# Mutational analysis of a minibinder against a DUF4145 domain-containing protein

The target was a DUF4145 domain-containing protein from Gammaproteobacteria.

Target sequence: MSAYSNKYEEFLFHRIDDSDLLTGFVIGHLVIEHLLEEIILNYDSKLKEHFLSLAHGRKITLINSLGLVPDDVASCLHSINKMRNKFAHQLGYEPNKGELLNLISKCKASFNDMTDGFEQLHGALTDSDSLLEVQEKFGVGLADLFIQVVYDLEGYANKDD

Starting binder sequence: MTKKERRQAAAEKYYARLLAAVEAGASPRRVKLLWRKLNLVKPAGMMNPEMEAILQWIEENVR

The predicted pose of the binder on its target:
Amino acid sequence: MSAYSNKYEEFLFHRIDDSDLLTGFVIGHLVIEHLLEEIILNYDSKLKEHFLSLAHGRKITLINSLGLVPDDVASCLHSINKMRNKFAHQLGYEPNKGELLNLISKCKASFNDMTDGFEQLHGALTDSDSLLEVQEKFGVGLADLFIQVVYDLEGYANKDD
Amino acid sequence: MTKKERRQAAAEKYYARLLAAVEAGASPRRVKLLWRKLNLVKPAGMMNPEMEAILQWIEENVR
């Protein structure tokens, strides 16, 4: 029996689809970090102790330097981390539509095999006059972004070799 | 299994769940929830007349 399933998709849907942007980026950041750890453990389990001690951004840099993810994917992950850090350091930070569209467009240019949800999110951000309108269709926490990211990162953890 | 094949398999799993719920007479709200989950995982452009009919039915029956 094939039990293929992205183990984070139900978690992300449940935790962030109807949450807020702060919660979405915090939870999405944690899930990304778990996937980076899976990538390094599958590459060389002896790197575990060192890798676990690294900050999130340094984990991305190491994975990229080892050739385990492409430069454009790493750049996208850094941009997600940068926005998450704004939530952590700026009381009351709320990205505007333009900031979110810039992030989403960068991720769209970096990923393959888009999901409908992610493409629709990008289109809505492009076409809508207000961020509120977009959030009403796609949940406040933007699960469409993080599920797309998780699917692309899982591809690097589970290579076809 | 390739990354693309894993996504297709996930989409097929969620689509099967959606169809089973429709056949069981699930409420429009339940069908909409399952559609939302399918939409989060299915490859862009994966759409057929049956999916279009289900989506239209959801739009007509969920307010």

All structures and binding outcomes described here were predicted computationally, not measured.

## The first helix and the loop after the second helix

As a variant of the starting binder, which served as the initial template, P43F was predicted to be a weaker binder. Binder P43, in the loop after helix 2, had only grazed target M114, T115 and D116, and the variant could not be placed reliably. Because proline restricts the backbone, it may have held its neighbours K42 and A44 in position for their main-chain hydrogen bonds to the target.

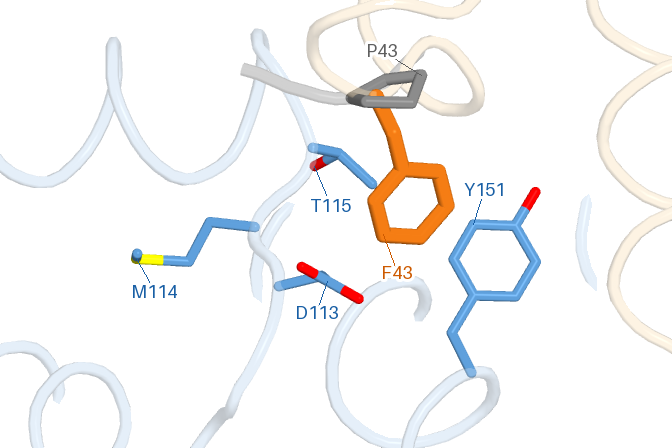
P43F beside target D113, M114, T115 and Y151, with the old side chain in gray, the new one in orange and target residues in blue. Only one of the repeated predictions is pictured each time, with dashes for its possible hydrogen bonds; the text counts only contacts that most of the models share.

According to the prediction, the R6L/Y14H/K42Y variant bound worse than the template. Binder R6 and K42 had formed salt bridges with target D160 and D116, respectively, while binder Y14 hydrogen-bonded to target E9 and E10. No dependable complex emerged. Removing positive charge opposite an acidic surface was a plausible cause, although no single mutation could be blamed.

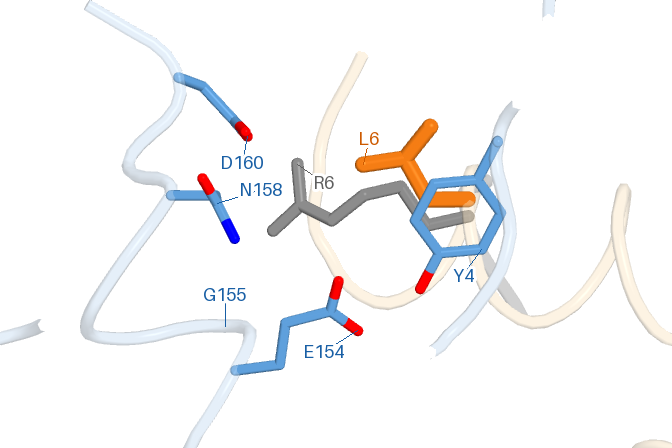
R6L, laid onto the template's pose, near target Y4, E154, N158 and D160.

The Y14F mutation was expected to leave the binder about as able to bind, and the template was kept. Without its hydroxyl, this helix 1 residue lost the hydrogen bonds to target E9 and E10, and the ring rested against E10 instead. Those bonds apparently added little, perhaps because water could satisfy the same groups.

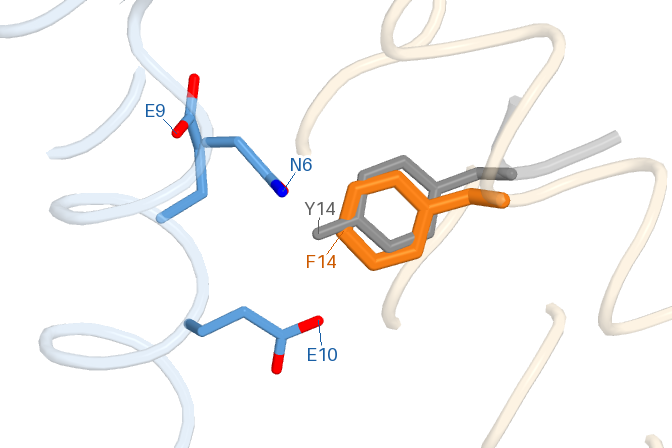
Y14F beside target N6, E9 and E10.

Predicted affinity was compromised by K3D. At the start of helix 1, binder K3 had lain against target G155 and formed a salt bridge with target D152. The variant had no well-defined placement, probably because aspartate replaced an attraction with a repulsion.

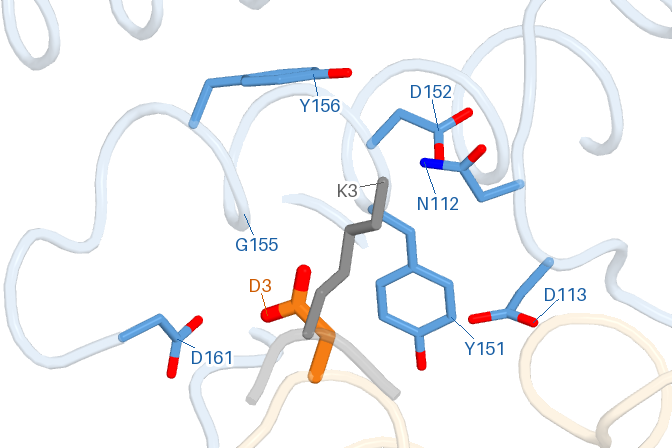
K3D among target D113, Y151, D152, G155 and D161.

## The second helix and the amino terminus

The computed verdict on Y14F/L40R was that binding worsened. Binder L40, in helix 2, had nestled among target F13, A143, D144 and I147, and no reliable arrangement was found for the variant. Since Y14F alone had been neutral, suspicion fell on the arginine, whose charge may have been poorly accommodated in this partly hydrophobic site with the surrounding binder residues as they stood.

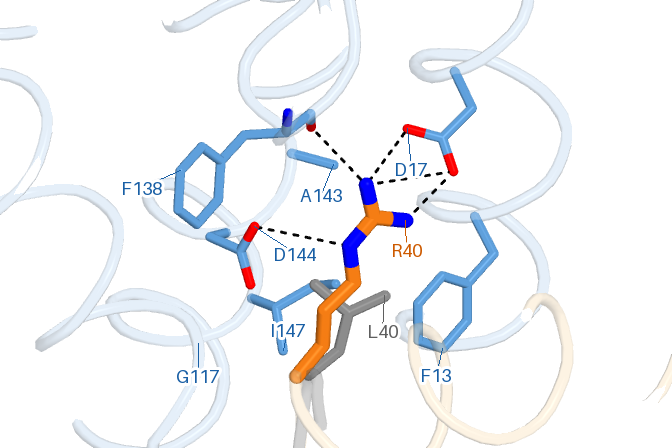
L40R among target F13, D17, A143, D144 and I147.

As a variant of the template, Y14F/K37R/L40R was modelled as a roughly equally effective binder, and it was not adopted. Binder K37 had paired with target E10 and touched target F13, whereas R37 paired with target D17. Binder R40 also reached D17, while lying against target F13, A143 and D144. Only K37R distinguished this design from the preceding one, so it accounted for the recovery, possibly by helping both arginines settle around the same aspartate.

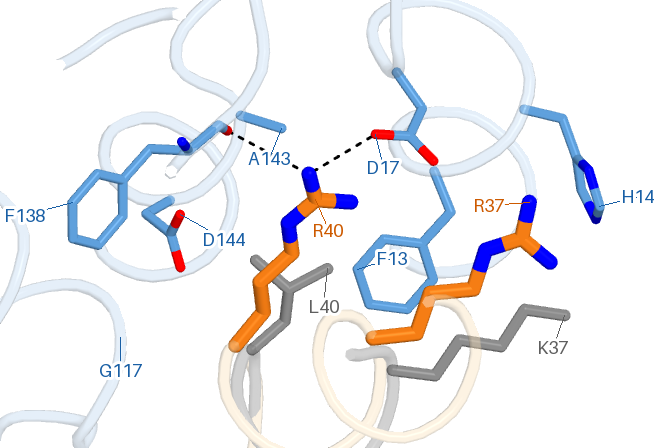
L40R and K37R near target F13, D17, A143 and D144.

The prediction had the K3S/K4I/R6L variant binding less well than the template. Binder K3 and R6 had made salt bridges to target D152 and D160, respectively, and binder K4 had touched target D113. The new side chains could not be located with confidence, but the result again suggested that the start of helix 1 benefited from positive charge.

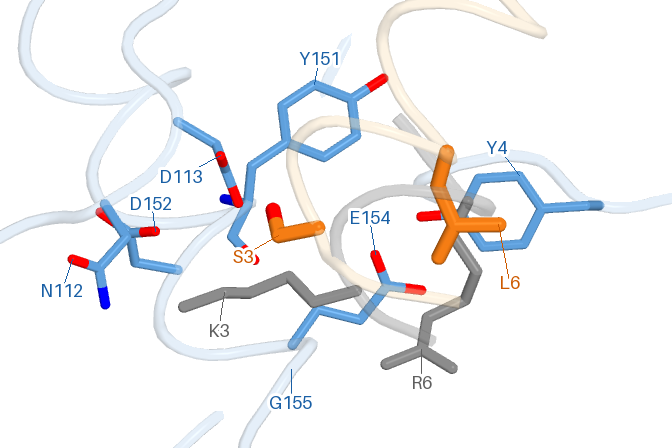
K3S and R6L, superimposed on the template's pose, near target Y4, D113, D152 and E154.

The T2K mutation was predicted to leave binding essentially as it was, and it was set aside. Binder T2 had rested against target D160, which the lysine only brushed. An added positive charge near an acidic residue thus did not guarantee a salt bridge.

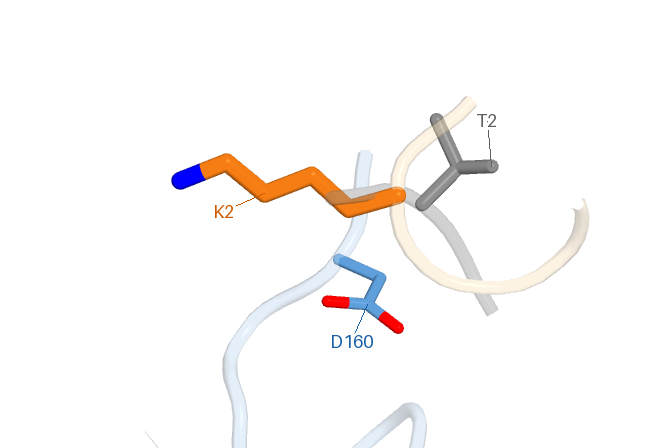
T2K beside target D160.

For K37R/N39L/L40R, predicted affinity improved, and this design became the template. Binder R37 and R40 both lay against target F13 and formed salt bridges with target D17. R40 also paired with target D144 and preserved the leucine's contacts with target A143 and I147. Arginine seemed to suit this mixed site by offering an aliphatic stem with a charged tip. Binder L39 gave up the asparagine's hydrogen bond to target Q120, kept the main-chain bond to target G117 and leaned on target D116. Comparison with Y14F/K37R/L40R suggested that N39L contributed, although it was not tested alone.

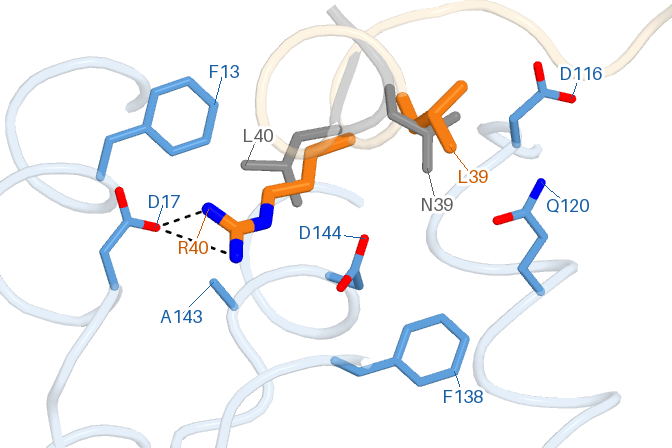
L40R and N39L among target F13, D17, D116, Q120 and D144.

## The central patch and its periphery

For Y14F/A16E, the modelled verdict was that binding held steady, and the template was unchanged. Binder F14 retained the tyrosine's contact with target F13 while losing its hydrogen bonds to target E9 and E10, so the hydroxyl again looked dispensable. Neither alanine nor glutamate at binder position 16 engaged the target consistently.

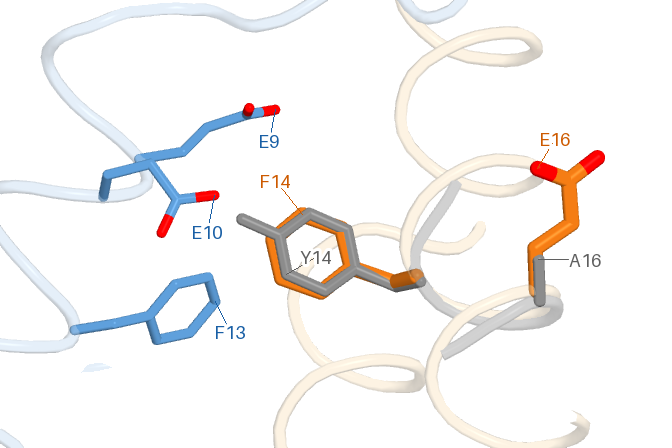
Y14F and A16E with target E9, E10 and F13.

Relative to the template, R30E/L33E/L55E was predicted to be a comparably effective binder, and it was not carried forward. In helix 2, position 30 remained out of contact, and position 33 lost a glancing contact with target D17. In helix 3, E55 just reached target Q120. The salt bridge from binder R37 to target D17 also disappeared, perhaps disturbed by the new carboxylates nearby.

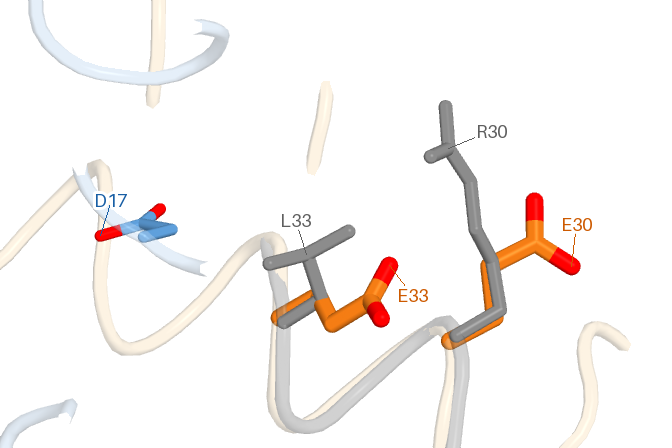
L33E and R30E with target D17.

According to the prediction, the M1N/V41F/G45R variant bound far worse than the template. Binder M1 had contacted target Y4 and D161, binder V41 had sat against target F13 and Y151, and the backbone of binder G45 had hydrogen-bonded to target D116. No trustworthy placement remained. Phenylalanine may have crowded the target's aromatic rings, or the loop may have needed the flexibility of glycine, but these effects could not be separated.

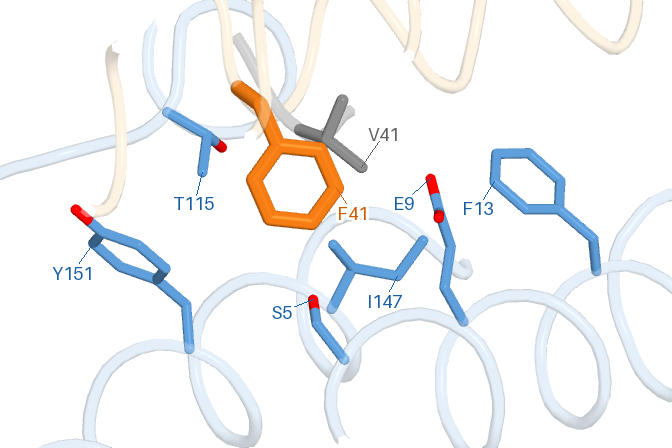
V41F among target E9, F13, I147 and Y151.

The A11F mutation was expected to leave the binder less able to bind. Neither side chain at this helix 1 position made lasting contact with the target, yet binder K3 lost its contact with target G155, and binder R40 lost that with target I147. The effect appeared indirect, possibly a small adjustment of the helices to the larger residue in this template.

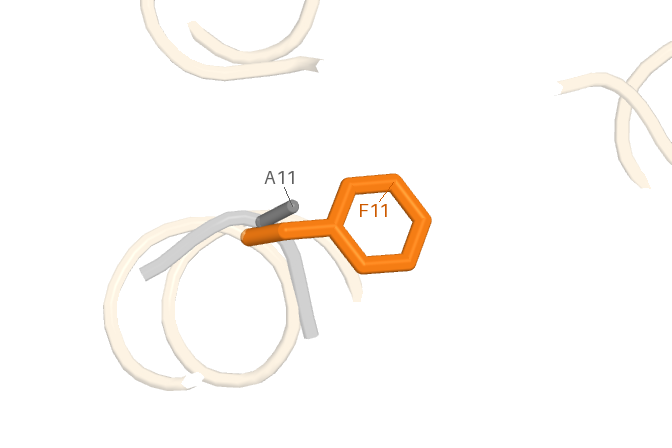
A11F, with no target residue close enough to be drawn.

Computed affinity improved with L55E alone, which entered the template. The helix 3 leucine had made no persistent contact, and the glutamate only skimmed target Q120, too little to explain the gain. The result did imply that R30E and L33E, singly or together, had offset this benefit earlier.

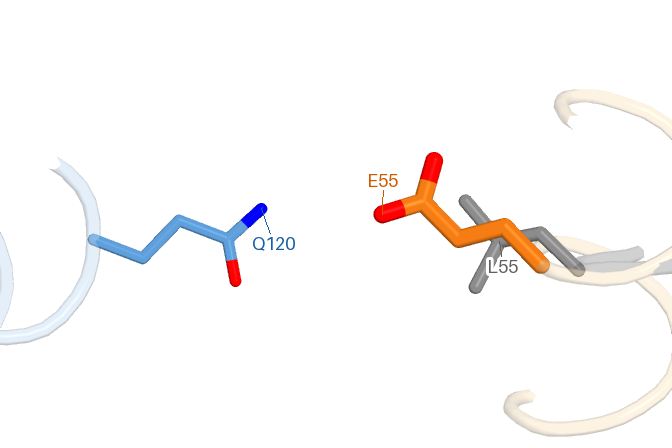
L55E beside target Q120.

The predicted verdict on R30E/M46E/A53E was improved binding, and this design became the template. None of these positions, in helix 2, the following loop and helix 3, engaged the target steadily before or after mutation. The contacts therefore offered no explanation, although negative charge was evidently acceptable away from the binding face.

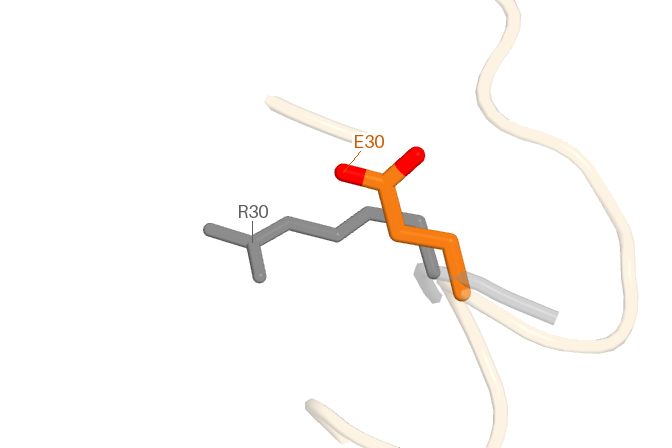
R30E, with no target residue near enough to be shown.

## The binding faces of the first and second helices

As a variant of the template, R37F/L39N/R40L was predicted to be a far weaker binder. It restored the starting residues at positions 39 and 40 and removed the arginines that had paired with target D17 and, in the case of R40, target D144. No reliable complex was obtained. Hydrophobic side chains might still have met target F13, but presumably could not replace the salt bridges.

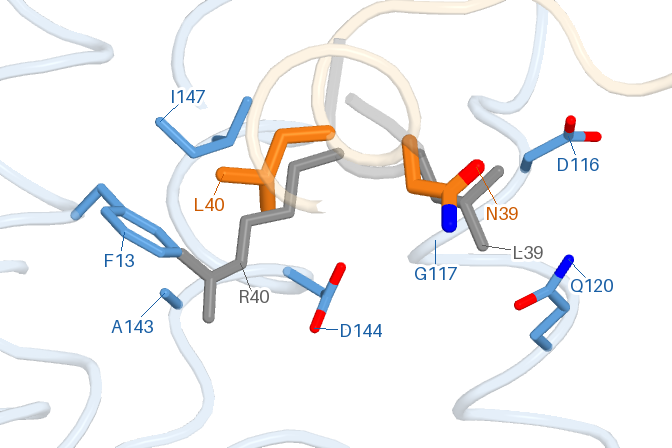
R40L and L39N among target F13, D116, Q120, D144 and I147.

In the prediction, the R7F/A10F/E55N variant bound much worse than the template. Binder R7 had hydrogen-bonded to the backbone of target D113 and lain against target Y151, whereas F7 held no stable contact. Binder F10 pressed on target Y4, and binder N55 no longer reached target Q120. The binder shifted, and its first residues lost their hold on target Y4, D160 and D161. Loss of the arginine and added bulk at position 10 may both have displaced helix 1.

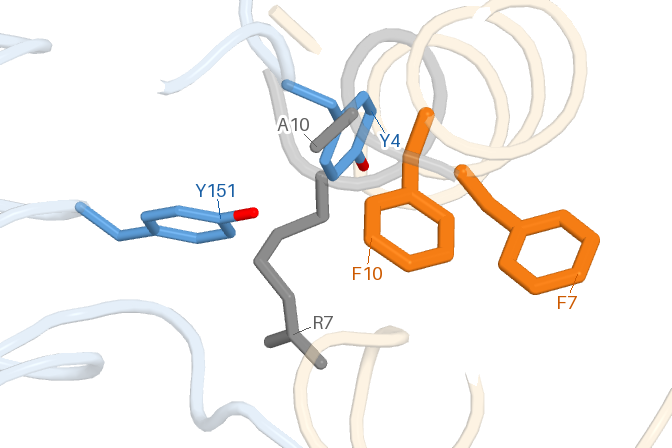
R7F and A10F near target Y4 and Y151, with the template laid onto the new pose.

The A11F/Y14F variant was expected to be better able to bind, and both mutations were carried forward. Binder F14 exchanged a hydrogen bond to target E10 for packing against target E9 and stayed on target F13, while binder F11 made no steady contact. In earlier templates, A11F alone had been harmful and Y14F neutral. The rings, about a helical turn apart, may have fitted well together, or the intervening mutations may have altered their effect.

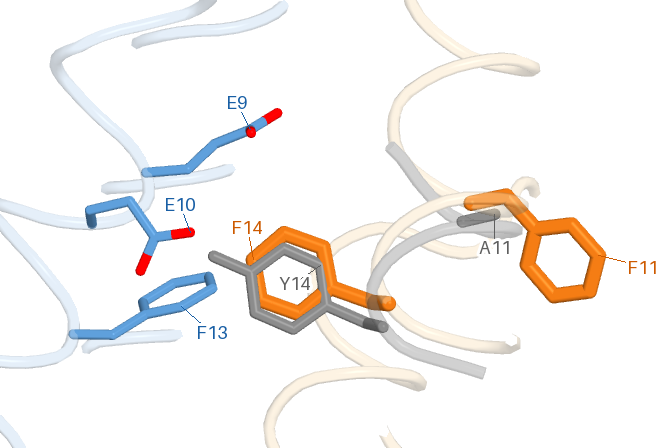
Y14F and A11F with target E9, E10 and F13.

Predicted affinity was severely compromised by R7Y/E12D/R40F. Binder E12 had made no steady contact, but binder R7 had engaged target D113 and Y151, and binder R40 had bridged target D17 and D144. The variant could not be positioned with confidence. Aromatic rings probably lacked the flexible reach and charge of the arginines, although the individual contributions were unresolved.

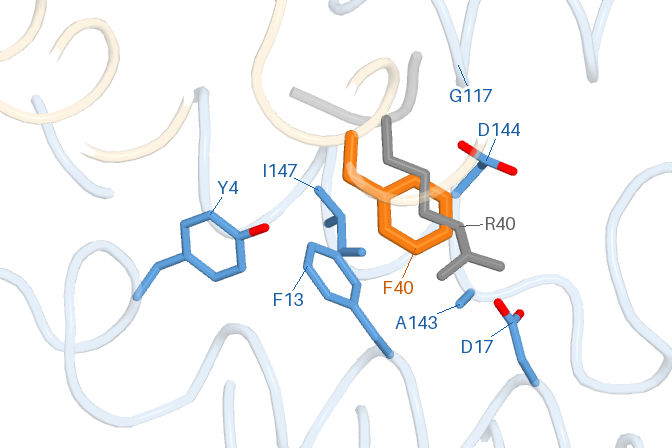
R40F among target F13, D17, A143, D144 and I147.

## The interface as a whole

The best design combined A11F/Y14F/R30E/K37R/N39L/L40R/M46E/A53E/L55E. Its interface was modelled with confidence, and it was predicted to bind far better than the starting binder.

Final binder sequence: MTKKERRQAAFEKFYARLLAAVEAGASPREVKLLWRRLLRVKPAGEMNPEMEEIEQWIEENVR

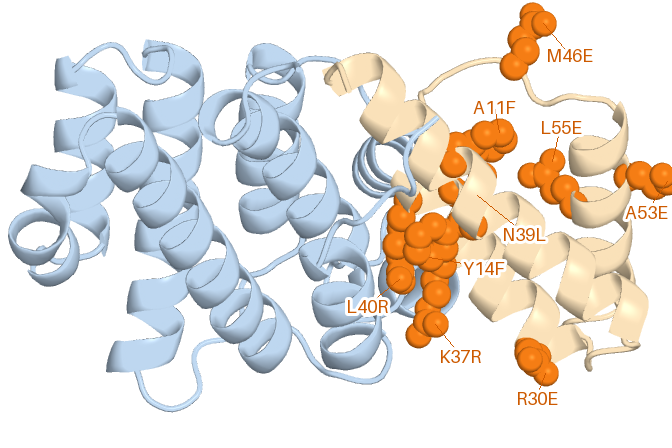
The final complex, with the target in pale blue, the binder in pale orange and side chains that differ from the start as orange spheres.

The predictions favoured a binder that met the target's acidic residues with positive charge while covering its hydrophobic patch. At the centre, this meant arginines at binder positions 37 and 40 together, lying against target F13 and between them reaching target D17 and D144. They were accompanied by leucine at 39, a compact valine at 41 and an aromatic ring at 14, where phenylalanine helped only alongside F11. Along helix 1, the predictions favoured keeping K3, R6 and R7 opposite target D113, Y151 and E154. They also favoured the original loop from K42 to G45, whose backbone bonded to target M114 and D116.

Added glutamates were favoured at the periphery, at binder position 55 and, as a group, at 30, 46 and 53. The changes to avoid, by the same predictions, were an acidic residue at position 3, phenylalanine in place of P43, and L40R or A11F without their accompanying mutations. Evidence from combined mutations also argued against exchanging interface arginines for hydrophobic or aromatic residues, and against bulky side chains at binder positions 10, 41 and 45.